The target is a CBS domain containing protein from Methanofollis, possibly a single domain of it: MEPTEIPVTAVMSGAPSTIPPDTPLPEIFELFSQTGCIDLVVSGPENRFLGFITALDLLTAVGHVIGVRSRKRTTCIDCLLRGDAAVAADIMTRGHITIPDTATVREAMEAMERYRYPVLVVVDGAGAVVGRIEVCMIIAHLRITGHL

The starting design is an 82-residue minibinder: SKDEEIFEELLKAYREVLGKEPSEDVKEFFEELAELDIEEESDMYREIPDFQKDHPSIFDDVENIEYNKLGDELVKVYFELR

Structure prediction before any mutation:
Amino acid sequence: MEPTEIPVTAVMSGAPSTIPPDTPLPEIFELFSQTGCIDLVVSGPENRFLGFITALDLLTAVGHVIGVRSRKRTTCIDCLLRGDAAVAADIMTRGHITIPDTATVREAMEAMERYRYPVLVVVDGAGAVVGRIEVCMIIAHLRITGHL
Amino acid sequence: SKDEEIFEELLKAYREVLGKEPSEDVKEFFEELAELDIEEESDMYREIPDFQKDHPSIFDDVENIEYNKLGDELVKVYFELR
Repeated sequence: MEPTEIPVTAVMSGAPSTIPPDTPLPEIFELFSQTGCIDLVVSGPENRFLGFITALDLLTAVGHVIGVRSRKRTTCIDCLLRGDAAVAADIMTRGHITIPDTATVREAMEAMERYRYPVLVVVDGAGAVVGRIEVCMIIAHLRITGHL
Repeated sequence: SKDEEIFEELLKAYREVLGKEPSEDVKEFFEELAELDIEEESDMYREIPDFQKDHPSIFDDVENIEYNKLGDELVKVYFELR
């Protein structure tokens, strides 16, 4: 058996803290400052995964602010400084960041490569957030178990 | 044109995955997506959500599982035709 055929649940951390989709932008900035830029997971009722926000998204990724549909991009920093009322749902990324808790580490590594991102949110069969897995957790596990 | 072929196949993928007809806003999104010059599948996975932020309501009624499945199919279609 290949060393990466173990379940993601053997490597992942526990369920991350999540924020509601109506979390206002100032609180999002505060959370990033307090956690040292740990990615934020947005969840709804029953802890269902809704979205994902990276610290970099605050600098580069606001194509839409406060119901504006425009190709002109404004950073979340500019939006905050103007006092615009944006929330997590306005800036979050909805998909291609999750993996089911039934997946293997190999499948997680393939998804990270496919999405070009080193982190996945682990969800259960109901779509609830149950964990977080990073490529460096996988590397550490493989080293500890003698495969690297 | 190649862009037009990609656009039509993106619409076909949408209908197949979601089982419904695309709105005018969805058609606009796919027309714009078809015009992009994307080199690698991994780049497209980043481009779809970034580009979709300019069209904020087109997938409001789509559950996360279906959103992911649609994105996978759109990437497949785009690169099969390019």

In the starting model, the binder's third and fourth helices and the loop between them lie against the target's Thr93 to His96 loop and its Arg114 to Arg116 stretch. The site is rich in arginine and also offers aromatic rings and exposed backbone. None of these binders has been made or tested, so every structure and outcome is computed rather than measured.

## Variant 1: position 63

The binder's loop residue Glu63 only grazes target Arg94. How would Glu63→Trp change the modelled interaction?

It is predicted to weaken it, and no reliable binding arrangement emerges. Trading a negative charge for a bulky ring may be a poor fit beside arginine. The starting design remains the current lead.

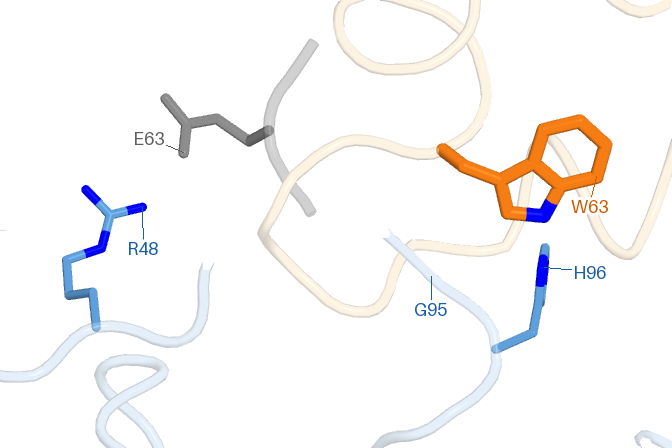
Glu63→Trp laid onto the earlier pose near target Arg48, Gly95 and His96, with the old side chain gray, the new one orange and target residues blue. Only one of the repeated predictions is pictured each time, with dashes for its possible hydrogen bonds; the discussion ignores those that don't recur across predictions.

## Variant 2: positions 32, 42 and 51

In the binder's helices, Glu32 forms a salt bridge with target Arg71, Phe51 rests against that same arginine, and Ser42 hydrogen-bonds to target Arg116. If we introduce Glu32→Asp + Ser42→Ala + Phe51→Val, does predicted binding go down?

Yes, it drops, and the binder cannot be placed with confidence. Each substitution shortens a contacting side chain, which probably costs reach, but their effects cannot be separated.

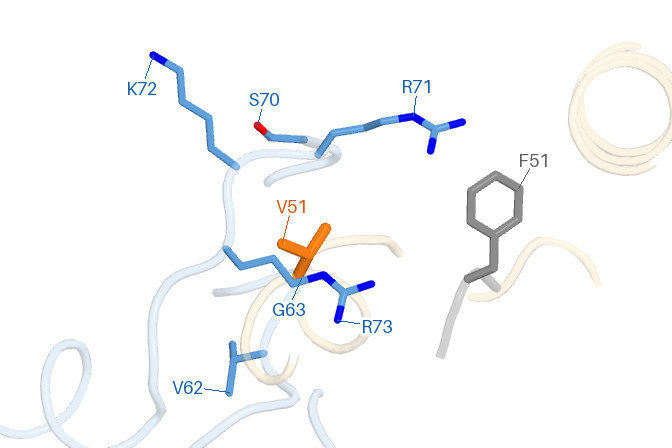
Phe51→Val laid onto the earlier pose near target Ser70, Arg71, Lys72 and Arg73.

## Variant 3: position 45

Tyr45, in the binder's third helix, nestles against target His96, Arg114 and Tyr115. What does Tyr45→Glu do?

It erodes predicted binding and leaves the pose uncertain. Although glutamate could pair with arginine, it probably cannot replace the broad surface of a ring.

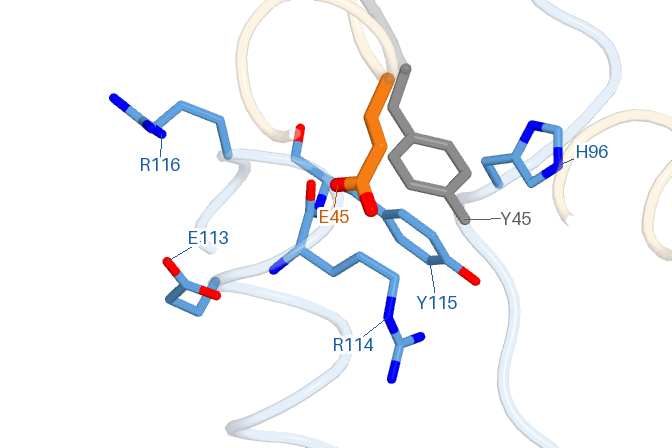
Tyr45→Glu overlaid on the earlier pose beside target His96, Arg114 and Tyr115.

## Variant 4: positions 40, 50 and 55

The binder's loop residue Glu40 pairs with target Arg116, its third-helix Asp50 brushes target Arg73, and its loop residue His55 has no consistent contact. Is Glu40→Asp + Asp50→Glu + His55→Tyr predicted to bind worse than the current lead?

No, it does better, and all three substitutions carry forward. Asp40 keeps the salt bridge, Tyr55 skims target Arg71, and Glu50 approaches the like charge of target Asp57. Binder Ser42 gains hydrogen bonds to the backbone of target Glu113 and Arg114. These may contribute, though no single substitution can take the credit here.

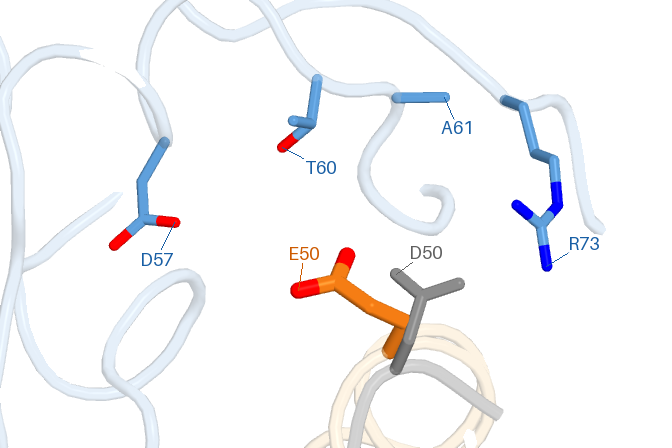
Asp50→Glu with target Asp57, Thr60, Ala61 and Arg73.

## Variant 5: position 60

The binder's loop residue Asp60 makes only glancing contact with target Arg94. Does Asp60→Tyr reduce predicted affinity?

Yes, sharply, and no dependable pose remains. Charges attract at a distance, so the aspartate may matter more than its light contact suggests.

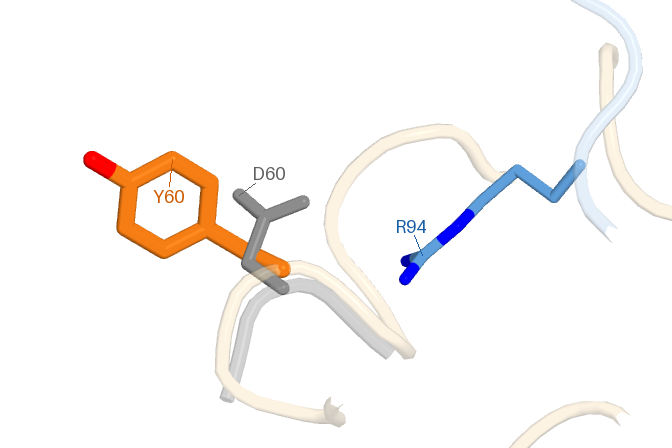
Asp60→Tyr beside target Arg94.

## Variant 6: position 49

Pro49, in the binder's third helix, sits against target Thr93. How would Pro49→Asn change the interaction?

The prediction is about the same, so the current lead keeps proline. Asn49 still touches Thr93 and adds a hydrogen bond to the backbone of target Gly95. Binder Gln52, Asn64 and Tyr67 also gain contacts, but Ser42 loses its recently gained backbone bonds and Asp43 loses a salt bridge to target Arg116. The gains and losses plausibly cancel.

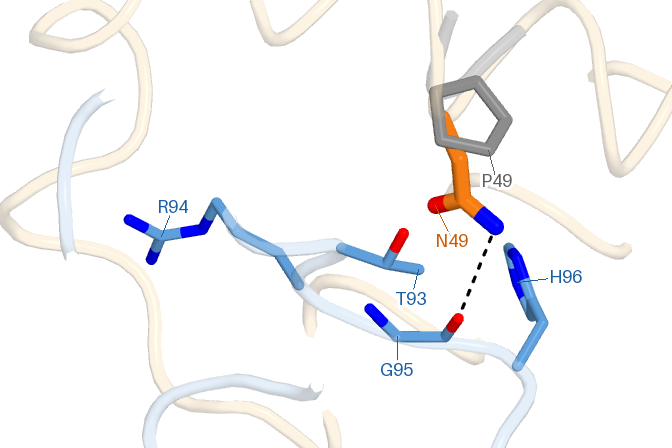
Pro49→Asn with target Thr93, Arg94, Gly95 and His96.

## Variant 7: position 65

Ile65, in the binder's fourth helix, has no lasting contact with the target. If we introduce Ile65→Glu, does predicted binding go down?

No, it goes up, and this variant becomes the current lead. Glu65 has no regular partner either. Binder Lys53 gains a hydrogen bond to target Thr93, binder Asn64 rearranges its contacts, and binder Tyr45 loses touch with target Arg114. These shifts do not clearly explain the gain, though longer-range attraction to the site's arginines might.

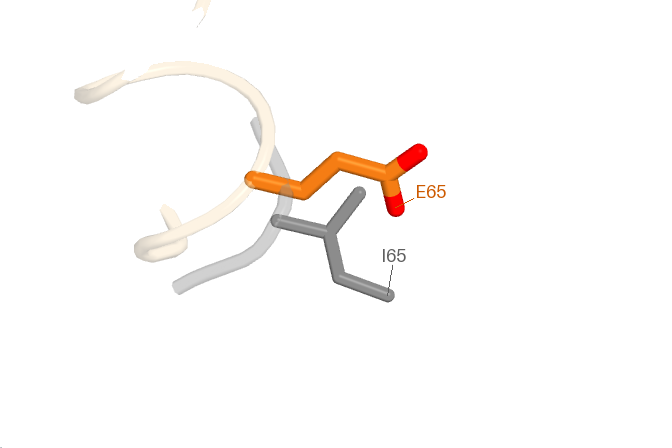
Ile65→Glu, with no target residue close enough to draw.

## Variant 8: position 28

Glu28, in the binder's second helix, has no stable partner on the target. What does Glu28→Lys do?

It erodes predicted binding. Lys28 finds no partner, and binder Glu32 actually gains a salt bridge to target Arg71, so the contacts do not explain the decline. Added positive charge may be unwelcome near this site.

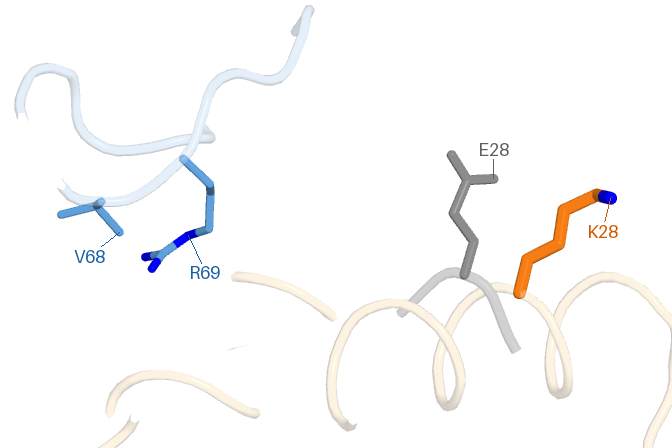
Glu28→Lys near target Val68 and Arg69.

## Variant 9: position 64

Asn64, in the binder's fourth helix, hydrogen-bonds to target Arg94 and to the backbone of target Phe49 and Leu50. Is Asn64→Phe predicted to bind worse than the current lead?

No, it does better and is carried forward. The pose shifts, and the ring settles against target Phe49, Thr98, Val123 and Gly127. Binder Asp60 and Glu65 gain salt bridges to target Arg94 and Arg48 respectively, while binder Lys53 and Val62 lose hydrogen bonds. Covering this largely nonpolar patch, together with the new charge pairs, probably outweighs the lost bonds.

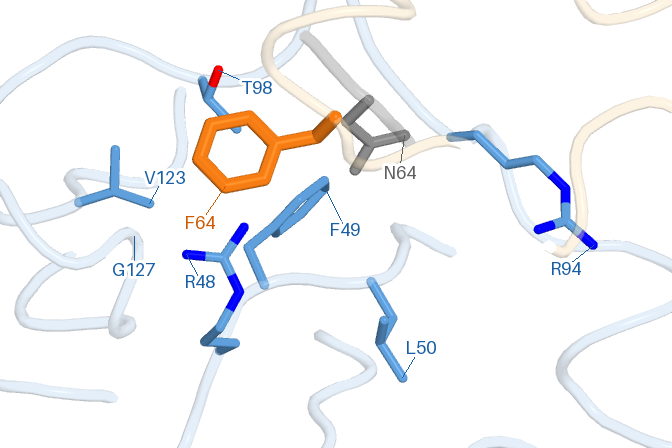
Asn64→Phe among target Phe49, Thr98, Val123 and Gly127.

## Variant 10: position 55

In the current lead, loop residue Tyr55 makes no persistent target contact. Does Tyr55→Leu reduce predicted affinity?

Yes, it reduces it. Leu55 is similarly unengaged, and binder Glu50 and Gln52 even gain polar contacts, so the interface offers no clear explanation. The ring may help shape the binder's own loop.

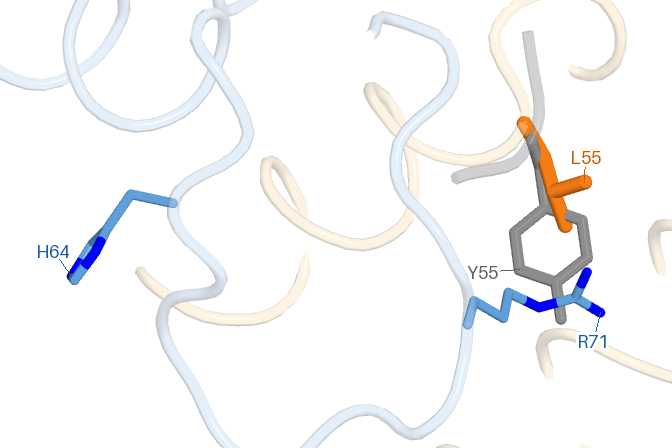
Tyr55→Leu near target His64 and Arg71.

## Variant 11: positions 53, 56 and 68

The binder's third-helix Lys53 pairs with target Asp57, its loop residue Pro56 has no regular contact, and its fourth-helix Asn68 hydrogen-bonds with target His96 and Thr98. How would Lys53→Ser + Pro56→Gln + Asn68→His change the interaction?

It is predicted to weaken it greatly, leaving no trustworthy pose. Losing the salt bridge, loosening the loop or disturbing the hydrogen bonds could each be responsible.

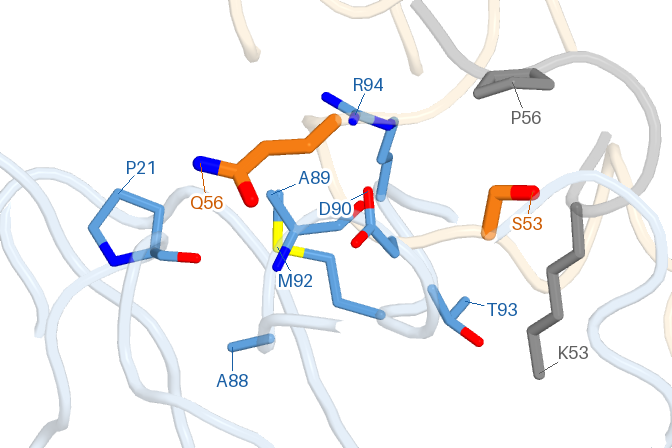
Lys53→Ser + Pro56→Gln laid onto the earlier pose near target Asp90, Met92, Thr93 and Arg94.

## Variant 12: positions 40, 55 and 59

In the binder's loops, Asp40 pairs with target Arg116, Tyr55 has no fixed partner, and Phe59 brushes target Arg94. If we introduce Asp40→Glu + Tyr55→His + Phe59→Lys, does predicted binding go down?

Yes, it drops steeply, and the binder's placement becomes uncertain. Two substitutions undo part of variant 4, and the third puts a positive charge near an arginine. Any of them might contribute.

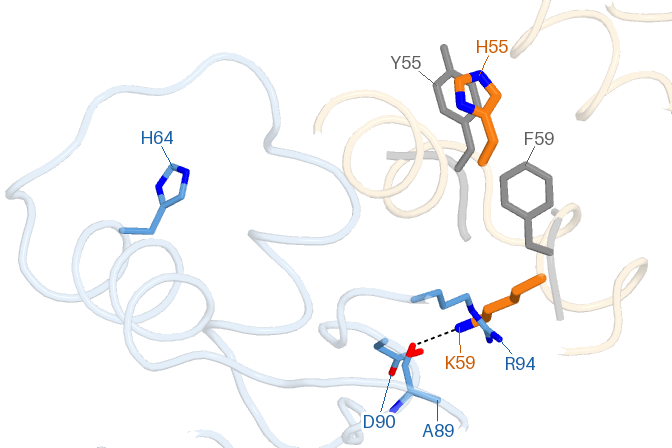
Tyr55→His + Phe59→Lys with target His64, Ala89, Asp90 and Arg94.

## Variant 13: position 56

The binder's loop residue Pro56 does not consistently touch the target. What does Pro56→Gly do?

It erodes predicted binding. Gly56 is also unengaged, and new salt bridges from binder Glu28 and Glu32 to target Lys72 and Arg71 do not account for a loss. Proline restricts a backbone while glycine frees it, so a floppier loop is a plausible cause.

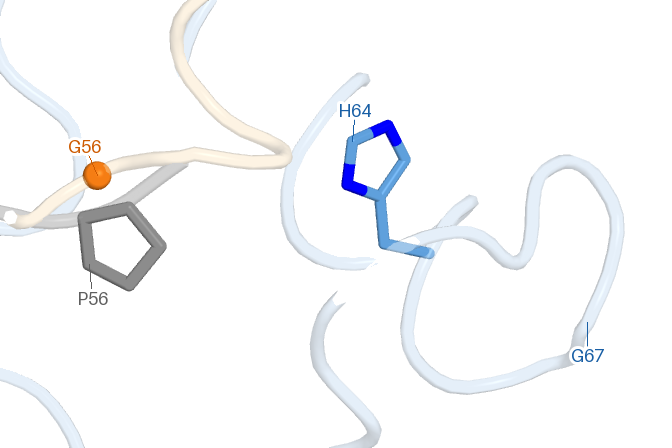
Pro56→Gly near target His64 and Gly67.

## Variant 14: position 55

The binder's loop still carries Tyr55, without a steady partner on the target. Is Tyr55→Ala predicted to bind worse than the current lead?

Yes, far worse, with no convincing pose. Alanine removes more bulk than leucine and costs more, which fits a structural role for this side chain.

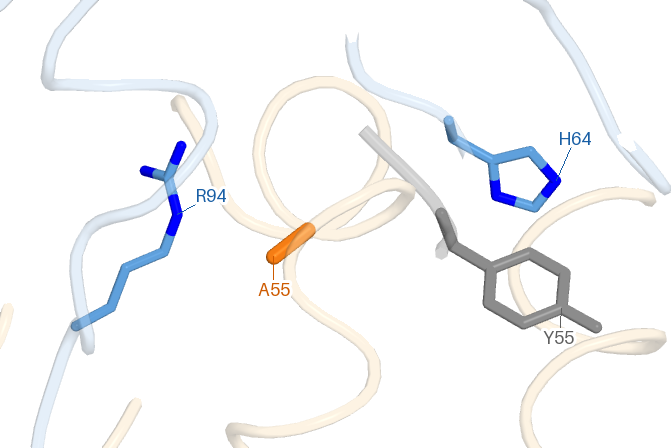
Tyr55→Ala overlaid on the earlier pose near target His64 and Arg94.

## Variant 15: position 45

The current lead's third-helix Tyr45 lies against target His96, Arg114 and Tyr115. Does Tyr45→Arg reduce predicted affinity?

Yes, severely, and the complex cannot be modelled with confidence. Repulsion from target Arg114 may play a part, but since glutamate also does poorly here, the missing ring is the likelier shared cause.

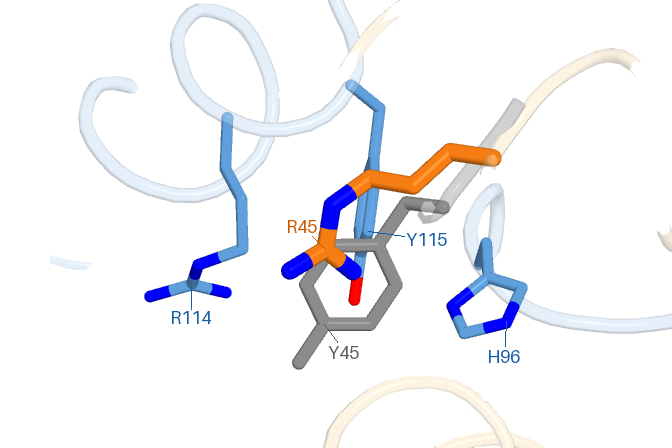
Tyr45→Arg with target His96, Arg114 and Tyr115.

## Variant 16: positions 56, 67 and 68

The binder's loop residue Pro56 has no regular contact, while in its fourth helix Tyr67 covers target Arg94, Gly95 and His96, and Asn68 bonds with target His96 and Thr98. How would Pro56→His + Tyr67→Glu + Asn68→Val change the interaction?

It is expected to weaken it greatly, and no reliable pose emerges. A rigid loop residue, an aromatic ring and a hydrogen-bonding amide disappear together, so the cause cannot be pinned on one.

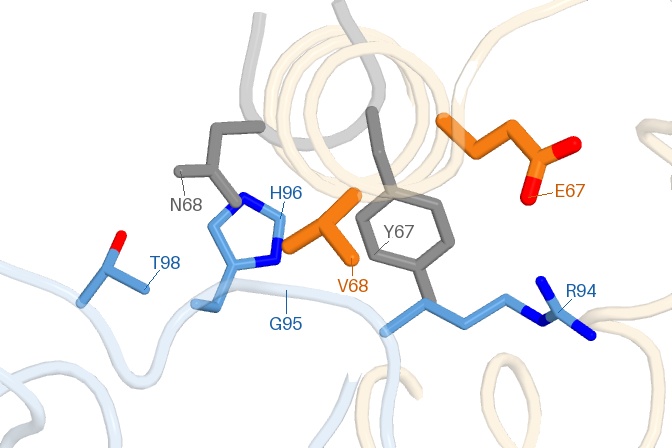
Tyr67→Glu + Asn68→Val laid onto the earlier pose beside target Arg94, Gly95, His96 and Thr98.

## Variant 17: position 43

Asp43, in the binder's third helix, forms a salt bridge with target Arg116. If we introduce Asp43→Arg, does predicted binding go down?

Yes, it drops. Arg43 only grazes that arginine, and replacing an attractive pair with like charges is the likely reason.

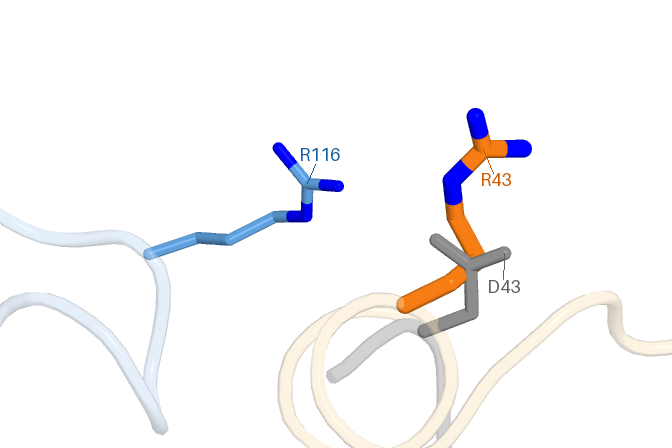
Asp43→Arg beside target Arg116.

## Variant 18: position 55

Tyr55 remains in the binder's loop, with no sustained hold on the target. What does Tyr55→Asp do?

It erodes predicted binding badly and leaves the pose unresolved. As with alanine, the side chain may be too small to support the loop, and a negative charge does not appear to compensate.

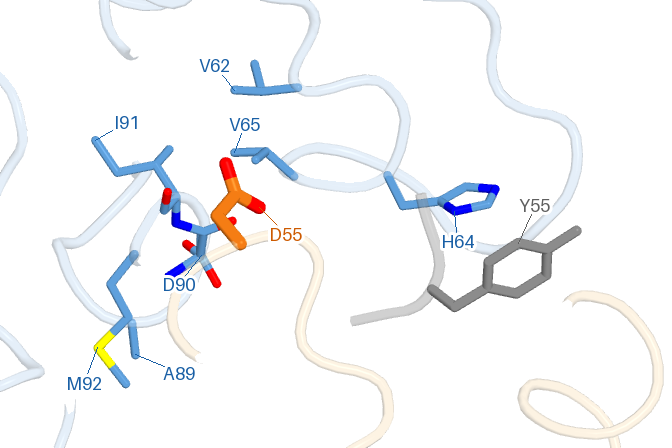
Tyr55→Asp overlaid on the earlier pose near target His64, Val65, Asp90 and Ile91.

## Variant 19: position 49

The binder's third-helix Pro49 still rests on target Thr93, but since variant 6 the current lead has acquired Phe64 and Glu65. Is Pro49→Asn now predicted to bind worse than the current lead?

No, it does far better and is kept. Asn49 again touches Thr93 and bonds to the backbone of target Gly95, this time with no contacts lost elsewhere. Binder Arg46 also gains hydrogen bonds to target Tyr117 and the Arg116 backbone, and lies against Tyr117. The pose shift that accompanies Phe64 may be what lets the same substitution pay off.

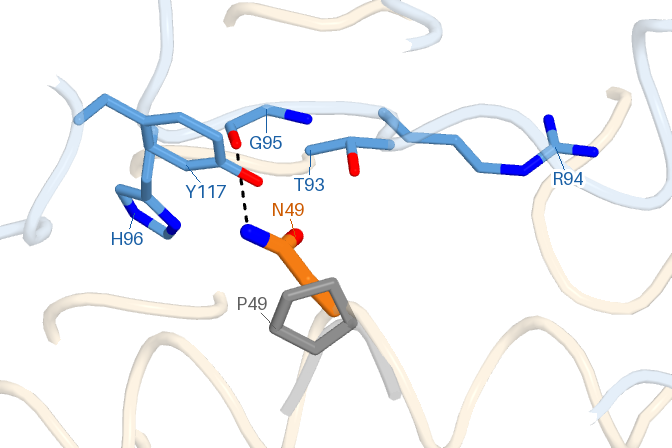
Pro49→Asn with target Thr93, Gly95, His96 and Tyr117.

## What this target wants

The best design overall is variant 19, which carries Glu40→Asp + Pro49→Asn + Asp50→Glu + His55→Tyr + Asn64→Phe + Ile65→Glu. It has a confidently modelled interface and is predicted to bind far better than the start.

Its sequence is: SKDEEIFEELLKAYREVLGKEPSEDVKEFFEELAELDIEDESDMYREINEFQKDYPSIFDDVEFEEYNKLGDELVKVYFELR

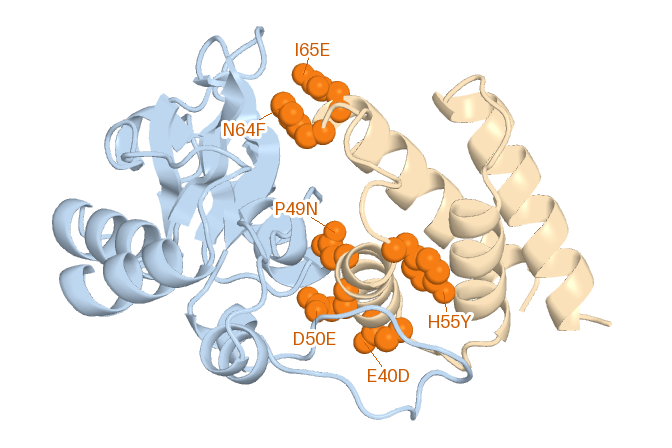
The whole final complex, with the target pale blue, the binder pale orange and side chains that differ from the start as orange spheres.

The predictions favor aromatic rings at binder position 45, against target His96, Arg114 and Tyr115, and at position 64, on the patch around target Phe49 and Val123. Along the target's Thr93 to His96 loop, they favor an asparagine at binder position 49 that bonds to the backbone, though only with Phe64 and Glu65 already present. Binder Lys53, Tyr67 and Asn68 also line the interface and seem worth keeping, although none is changed alone.

Around these residues, the predictions favor acidic side chains facing arginines: binder Asp40 and Asp43 at target Arg116, binder Asp60 at target Arg94, and binder Glu63 and Glu65 at target Arg48. They also favor keeping the binder's Tyr55 and Pro56, perhaps for loop shape.

On the binder, the predictions argue against either charge at position 45, positive charge at 28 or 43, bulky rings at 60 or 63, smaller nonaromatic side chains at 55, and glycine at 56.